A tyrosine in a loop stands out at this site on 5-formyltetrahydrofolate cyclo-ligase from Porphyromonas, a target surface that mixes hydrophobic side chains with arginines. The binder is a 92-residue miniprotein. All structures here are predictions, and every outcome is computed from them rather than measured.

Target sequence: MTKKELRAQIRQRNREMLAAENRERWSQSIIERIRRLDIFADAKRIGLYHALPDEPDLTGLLREYVQTKQLFIPRVEGDDIAFYAYTGEADLEAEGAYGIAEPTADAATAILPSSLDLLLVPGVAFDRKGSRMGRGKGYYDRFLPATQVRLIGVTFSYRLLEELPTDPWDRPMDGVITESETLFC

Starting binder: LYEEVLEALRSIPEGSTPREIVEGILRTRAKYRDINPEDLAEAVEEYLGYNPEAIKEIVEALEKVMKEHGSKSMYAPEFLKSLKEILEDYEQ

Predicted structure:
């Protein structure tokens, strides 16, 4: 099975599995699991993401920890992503009003990837060895430094597979979290 | 959700420019936040009458809007990618 075929299969499973009630409940379980991790508790500078509709919604973590940790979310810049400080709901609202950011007066500075302690990484699918399949644009693959940041994949359990069709030289996650389990790789 | 989004797209005023249509699409997405980028692209294709020239005009206008404002989320880039993939299917 090719990656393209697997993405199509996962898209169909999302339609079957991700009723709004399930997404909300499963996302809350994922947040609770993340909250209990020592690696999360010890991290000071954390990259998260603003979820697409078929991704676990981590907004609860953004709200809860914005005052006590340094949180960062990705923005698209050309063909790449860069991470910027999350300072409050306005950072999400500006992106959400049109699905495209309105012009702002703020001159934010992108962080160096190596400055993060922890990165919570979304993906279309993960496997039990920590392999990750993205949406196909390579954003995270080009962003991630070799081994300097602890990487935790975040997904729903039905998208955690036994094995992905992968190139073995891709950087694996250090762990994967679903609504039902925490896996260290 | 698809049908509601499609009906909302059809409320965009007749005679709108490609830029105004893009703005209407983005307002529709802001109202129906749960629609995946791929499903939104399919709704736009249907709204435009499965017309590849119209889709191409919307892709170009969307690219301009994204360049002017920047996208701070992953949604708009994934939506643009899905529209481009739809166009590629017409070129087969």
């Amino acid at each position: 099975m090719t990656k393209k075929e697997l993405r199509a299969q996962i898209r169909q499973r999302n339609r079957e599995m991700l009723a709004a009630e399930n997404r909300e409940r499963w996302s809350q379980s994922i947040i609770e699991r993340i909250r209990r991790l020592d690696i999360f508790a010890d991290a000071k500078r954390i990259g998260l993401y603003h979820a697409l509709p078929d991704e676990p919604d981590l907004t609860g973590l953004l709200r809860e920890y914005v005052q006590t940790k340094q949180l960062f979310i990705p923005r698209v810049e050309g063909d790449d992503i860069a991470f910027y400080a999350y300072t409050g709901e306005a950072d999400l609202e500006a992106e959400g009003a049109y699905g495209i950011a309105e012009p702002t007066a703020d001159a934010a500075t992108a962080i160096l990837p190596s400055s993060l302690d922890l990165l919570l990484v979304p993906g279309v699918a993960f496997d039990r060895k920590g392999s990750r399949m993205g949406r196909g644009k390579g954003y995270y693959d080009r962003f991630l430094p070799a081994t300097q940041v602890r990487l935790i994949g975040v997904t729903f359990s039905y998208r955690l597979l036994e094995e992905l069709p992968t190139d073995p030289w891709d950087r694996p996650m250090d762990g994967v979290i679903t609504e039902s389990e925490t896996l260290f790789c | 959700l698809y049908e509601e989004v499609l009906e909302a797209l059809r409320s965009i005023p007749e005679g709108s420019t490609p830029r105004e249509i893009v703005e209407g699409i983005l307002r529709t997405r802001a109202k129906y936040r749960d629609i995946n980028p791929e499903d939104l692209a399919e709704a736009v294709e249907e709204y435009l009458g499965y017309n590849p020239e119209a889709i191409k005009e919307i892709v170009e206008a969307l690219e301009k809007v994204m360049k002017e404002h920047g996208s701070k989320s992953m949604y708009a880039p994934e939506f643009l990618k899905s529209l481009k993939e739809i166009l590629e299917d017409y070129e087969q």

Each candidate makes one swap in the parent sequence, the best binder so far.

## Candidate 1: Leu36

Binder Asn36, in a loop, grazes target Pro53 and Asp54. What follows from changing asparagine 36 to leucine?

The candidate ranks lower and cannot be placed confidently on the target. Leucine may be too bulky and greasy beside the aspartate.

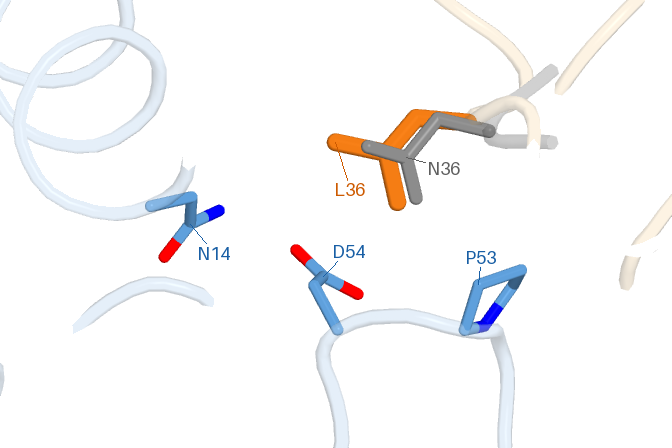
Asparagine 36 to leucine, with the old side chain gray, the new one orange, and target Asn14, Pro53 and Asp54 blue. Dashes in these pictures mark polar contacts in a single prediction; the description keeps to bonds found in a majority of the models.

## Candidate 2: Lys69

In binder helix 4, His69 rests against target Ile100. How does histidine 69 to lysine fare?

It ranks about level, so histidine stays. Lysine keeps the contact and adds a salt bridge to target Glu102, perhaps too exposed to water to count for much.

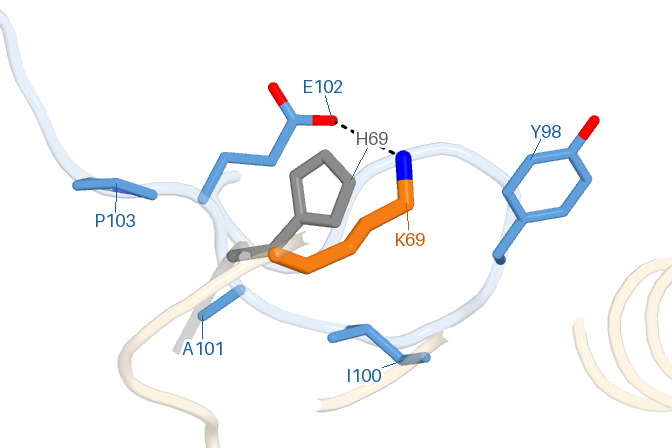
Histidine 69 to lysine, with target Tyr98, Ile100 and Glu102.

## Candidate 3: Ala39

Asp39, in binder helix 3, forms salt bridges with target Arg11 and Arg15. What does aspartate 39 to alanine do?

The swap is predicted to diminish binding. No reliable pose emerges, probably because alanine offers the arginines no opposing charge.

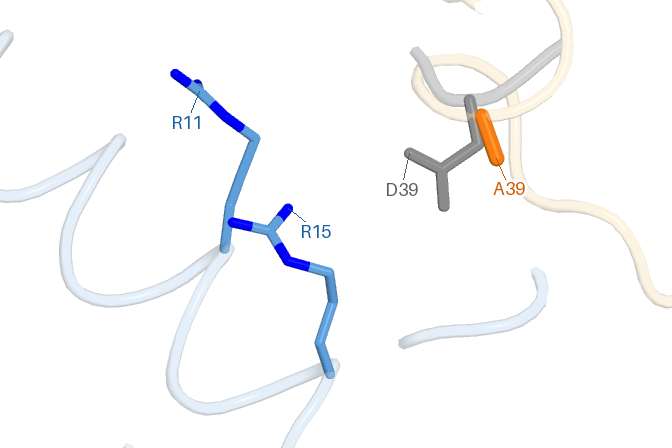
Aspartate 39 to alanine, with target Arg11 and Arg15.

## Candidate 4: Ser74

From binder helix 5, Met74 nestles among target Leu52, Val76, Ile81 and Tyr139. Where does methionine 74 to serine rank?

It ranks lower, with its placement uncertain. Small, polar serine presumably leaves this hydrophobic pocket unfilled.

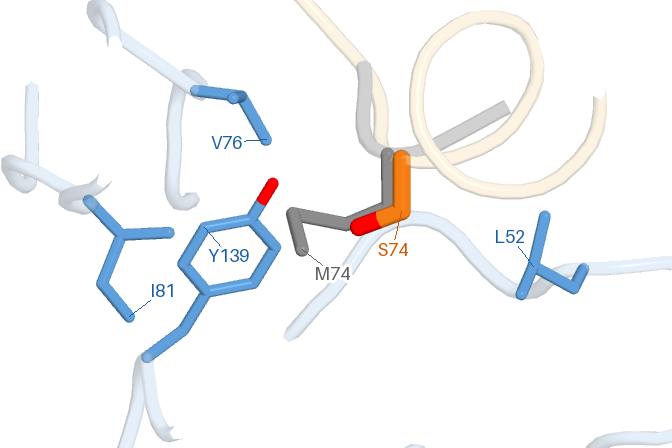
Methionine 74 to serine, with target Leu52, Val76, Ile81 and Tyr139.

## Candidate 5: Val29

Arg29, in binder helix 2, only brushes target Gly99. Does arginine 29 to valine matter?

Yes, it is predicted to diminish binding, and the modelled complex is unreliable. So faint a contact does not explain this, though valine's branched side chain may unsettle the helix.

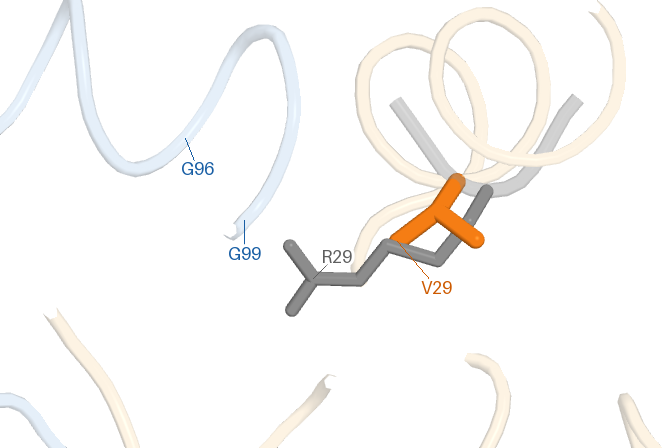
Arginine 29 to valine, with target Gly96 and Gly99.

## Candidate 6: Tyr74

Binder Met74 still occupies the pocket of target Leu52, Val76, Ile81 and Tyr139. What about methionine 74 to tyrosine?

This candidate ranks lower. Tyrosine retains only target Leu52, and binder His69 loses target Ile100. Taken with serine, this suggests that the pocket needs a side chain both hydrophobic and flexible.

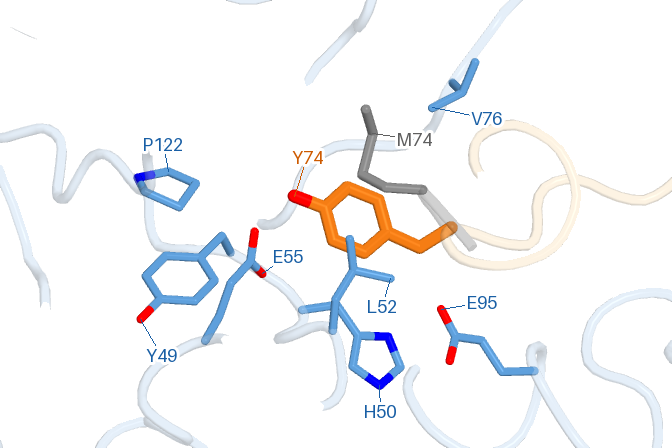
Methionine 74 to tyrosine, with target Tyr49, Leu52 and Val76.

## Candidate 7: Leu70

Gly70, in a binder loop, lies just within reach of target Ala101. What comes of glycine 70 to leucine?

It ranks far lower, with no trustworthy pose. The loop probably lacks room for a large side chain.

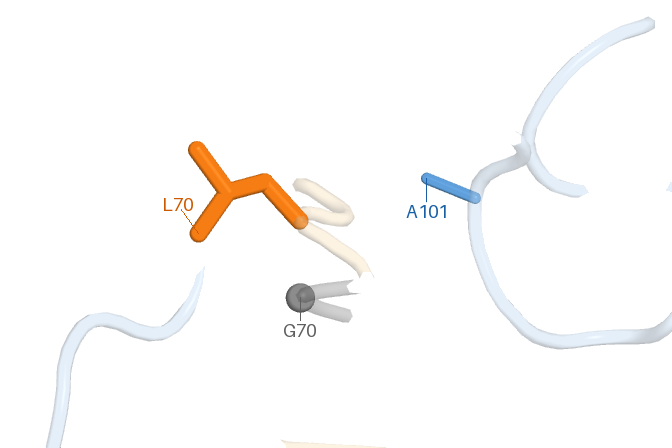
Glycine 70 to leucine, laid onto the parent sequence's pose, with target Ala101.

## Candidate 8: Ser70

Given the same light touch between binder Gly70 and target Ala101, how does glycine 70 to serine compare?

The ranking hardly moves, and glycine remains. Serine's backbone hydrogen-bonds to that of target Ala101. A small residue apparently fits where leucine does not.

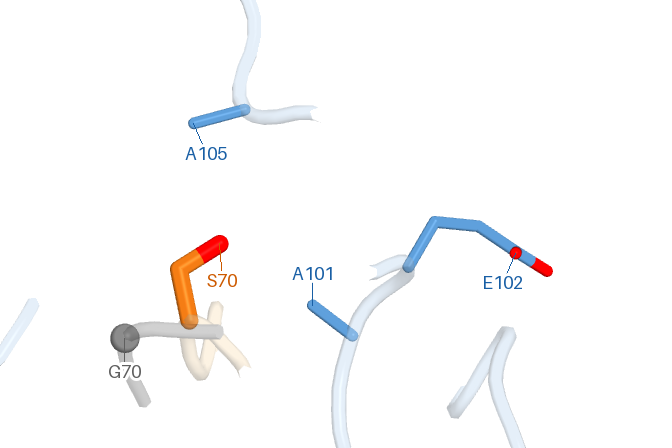
Glycine 70 to serine, with target Ala101, Glu102 and Ala105.

## Candidate 9: Asn81

Lys81, in binder helix 5, hydrogen-bonds to the backbone of target Arg135 and leans on target Lys137. What is the effect of lysine 81 to asparagine?

It is predicted to boost binding and joins the parent sequence. Asparagine still meets Lys137 and hydrogen-bonds to target Tyr139. Elsewhere, binder Lys72 pairs with target Asp106, and binder Met74 reaches target Pro74. Removing a positive charge beside a positive loop plausibly helps.

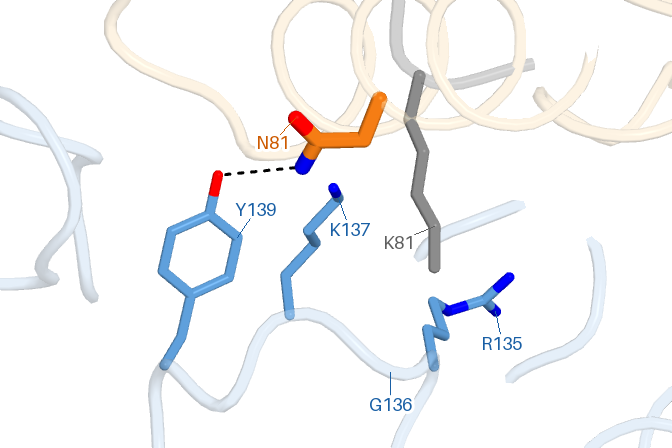
Lysine 81 to asparagine, with target Arg135, Lys137 and Tyr139.

## Candidate 10: His78

Glu78, also in binder helix 5, lies against target Arg135. How does glutamate 78 to histidine rank?

It ranks higher and is carried forward. Histidine touches target Arg135, Lys137 and Tyr139, so its ring may cover this patch more fully. Binder Lys72 leaves target Arg75 and Asp106 for a backbone hydrogen bond with Val76. Binder Ser73 bonds to the backbone of target Gly99, and binder Pro77 meets target Tyr139.

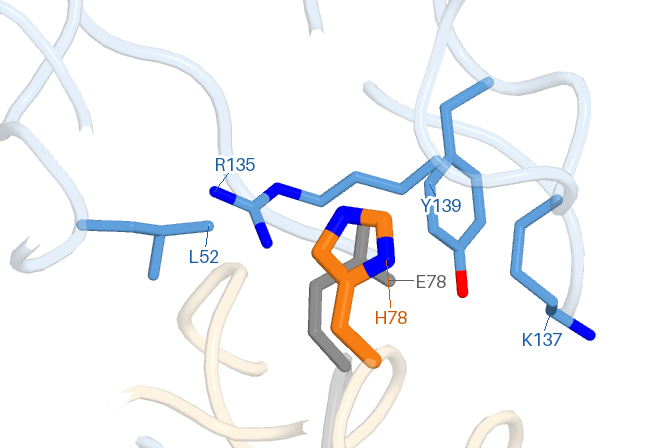
Glutamate 78 to histidine, with target Arg135, Lys137 and Tyr139.

## Candidate 11: Pro36

Binder Asn36 now sits against target Asp54 and hydrogen-bonds to its backbone. What happens with asparagine 36 to proline?

The candidate ranks higher and becomes the parent sequence. Proline gives up the hydrogen bond but contacts target Pro53 and Asp54. A compact residue seems to suit this spot, consistent with leucine's result.

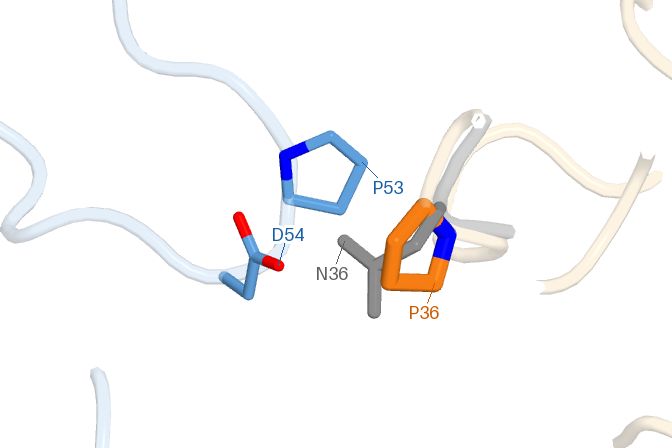
Asparagine 36 to proline, with target Pro53 and Asp54.

## Candidate 12: Ala72

Lys72, in a binder loop, shares a backbone hydrogen bond with target Val76. Does lysine 72 to alanine shift the ranking?

Not appreciably, so lysine stays. The bond survives, and binder Ser71 gains one to target Arg75. The backbone likely matters more here than the side chain.

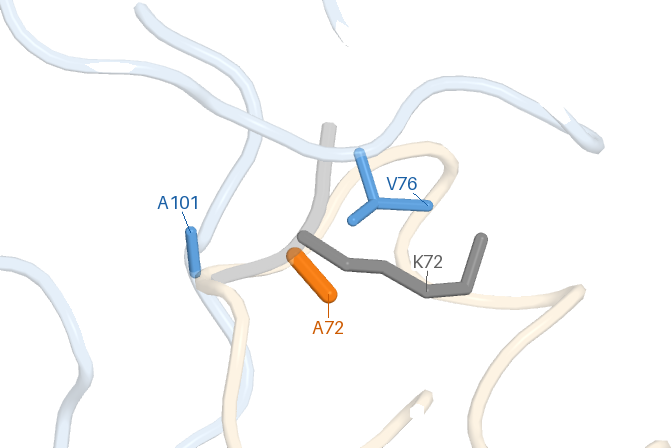
Lysine 72 to alanine, with target Val76 and Ala101.

## Candidate 13: Leu33

Binder loop residue Arg33 skims target Pro53. What does arginine 33 to leucine bring?

Predicted binding is essentially unchanged, and the swap is dropped. Leucine's contact is equally faint, suggesting a peripheral position.

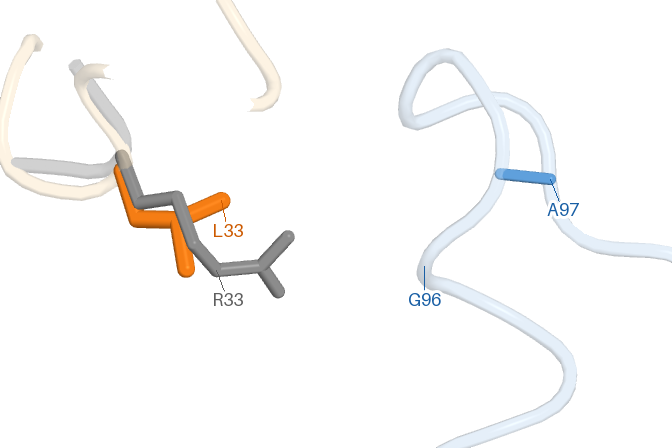
Arginine 33 to leucine, with target Gly96 and Ala97.

## Candidate 14: Gly77

In binder helix 5, Pro77 presses against target Val76 and Tyr139. How does proline 77 to glycine turn out?

The swap is predicted to boost binding and is kept. Glycine scarcely reaches Tyr139, but binder Ser71 now meets target Ile100, while binder Lys72 contacts target Arg75 and forms a salt bridge with Glu77. Removing the rigid ring may let the neighbouring binder loop settle closer.

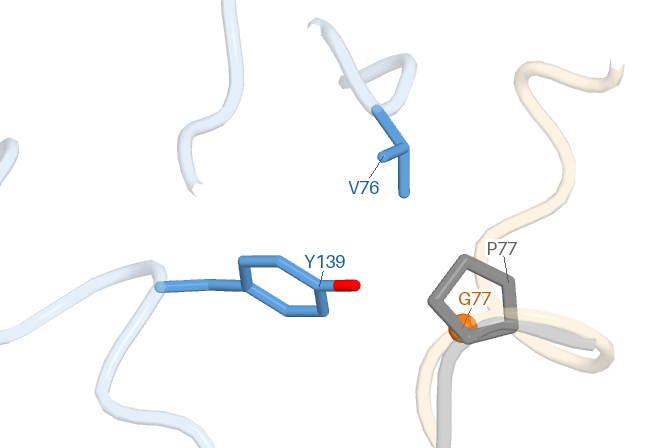
Proline 77 to glycine, with target Val76 and Tyr139.

## Candidate 15: Tyr38

Glu38, in binder helix 3, touches target Arg11 and pairs with target Arg135, but lies near the like charge of target Asp54. Where does glutamate 38 to tyrosine land?

It roughly ties and is not adopted. Tyrosine keeps only Arg11. Binder Glu42 loses its salt bridge to that arginine, while binder His78 gains target Leu52. Reduced repulsion and added packing may offset the lost charge pairs.

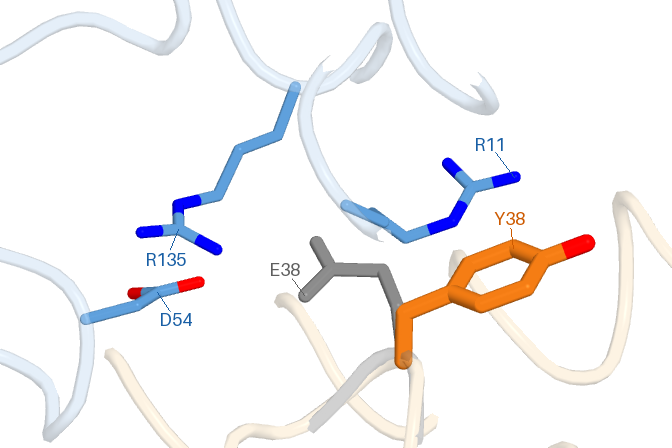
Glutamate 38 to tyrosine, with target Arg11, Asp54 and Arg135.

## Candidate 16: Thr36

Binder Pro36 now rests on target Asp54 alone. What results from proline 36 to threonine?

The ranking holds steady, and proline remains. Threonine keeps that contact, though binder Ser71 and Tyr75 lose target Ile100 and Pro53, respectively. Compactness, more than proline's ring, may be what counts here.

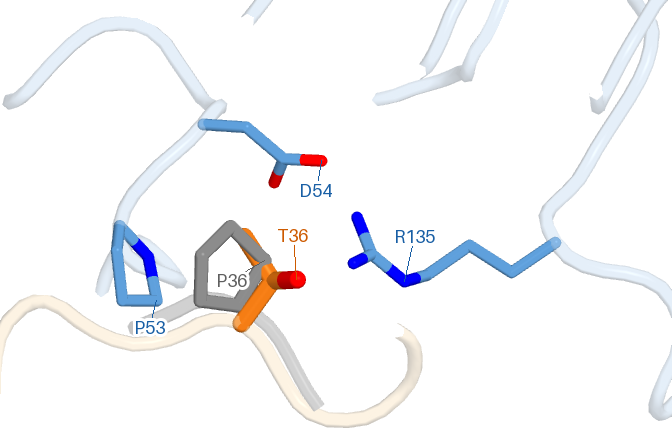
Proline 36 to threonine, with target Pro53, Asp54 and Arg135.

## What this target wants

The best design is candidate 14, which ranks far higher than the start. It combines lysine 81 to asparagine, glutamate 78 to histidine, asparagine 36 to proline and proline 77 to glycine.

Final binder: LYEEVLEALRSIPEGSTPREIVEGILRTRAKYRDIPPEDLAEAVEEYLGYNPEAIKEIVEALEKVMKEHGSKSMYAGHFLNSLKEILEDYEQ

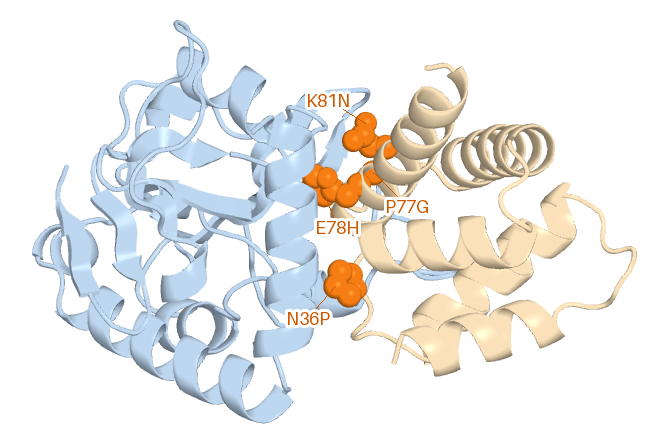
The final complex, with the target pale blue, the binder pale orange and side chains that differ from the start as orange spheres.

The predictions favor an interface built around binder helix 5. Flexible, hydrophobic Met74 fits beside target Ile81 and Tyr139, with glycine preferred to proline at binder position 77. Binder His78 and neutral Asn81 face the target's Arg135 and Lys137.

Around this core, they favor an acidic residue at binder position 39, which joins binder Glu42 opposite target Arg11 and Arg15. The binder's loops do best with compact residues: proline or threonine at 36, and glycine or serine at 70. Binder Leu26 and Arg27 cover the target's loop tyrosine, Tyr98, although no swap tests them.

In the binder, the predictions argue against leucine at 36 and especially at 70, serine or tyrosine at 74, alanine at 39, and valine at 29.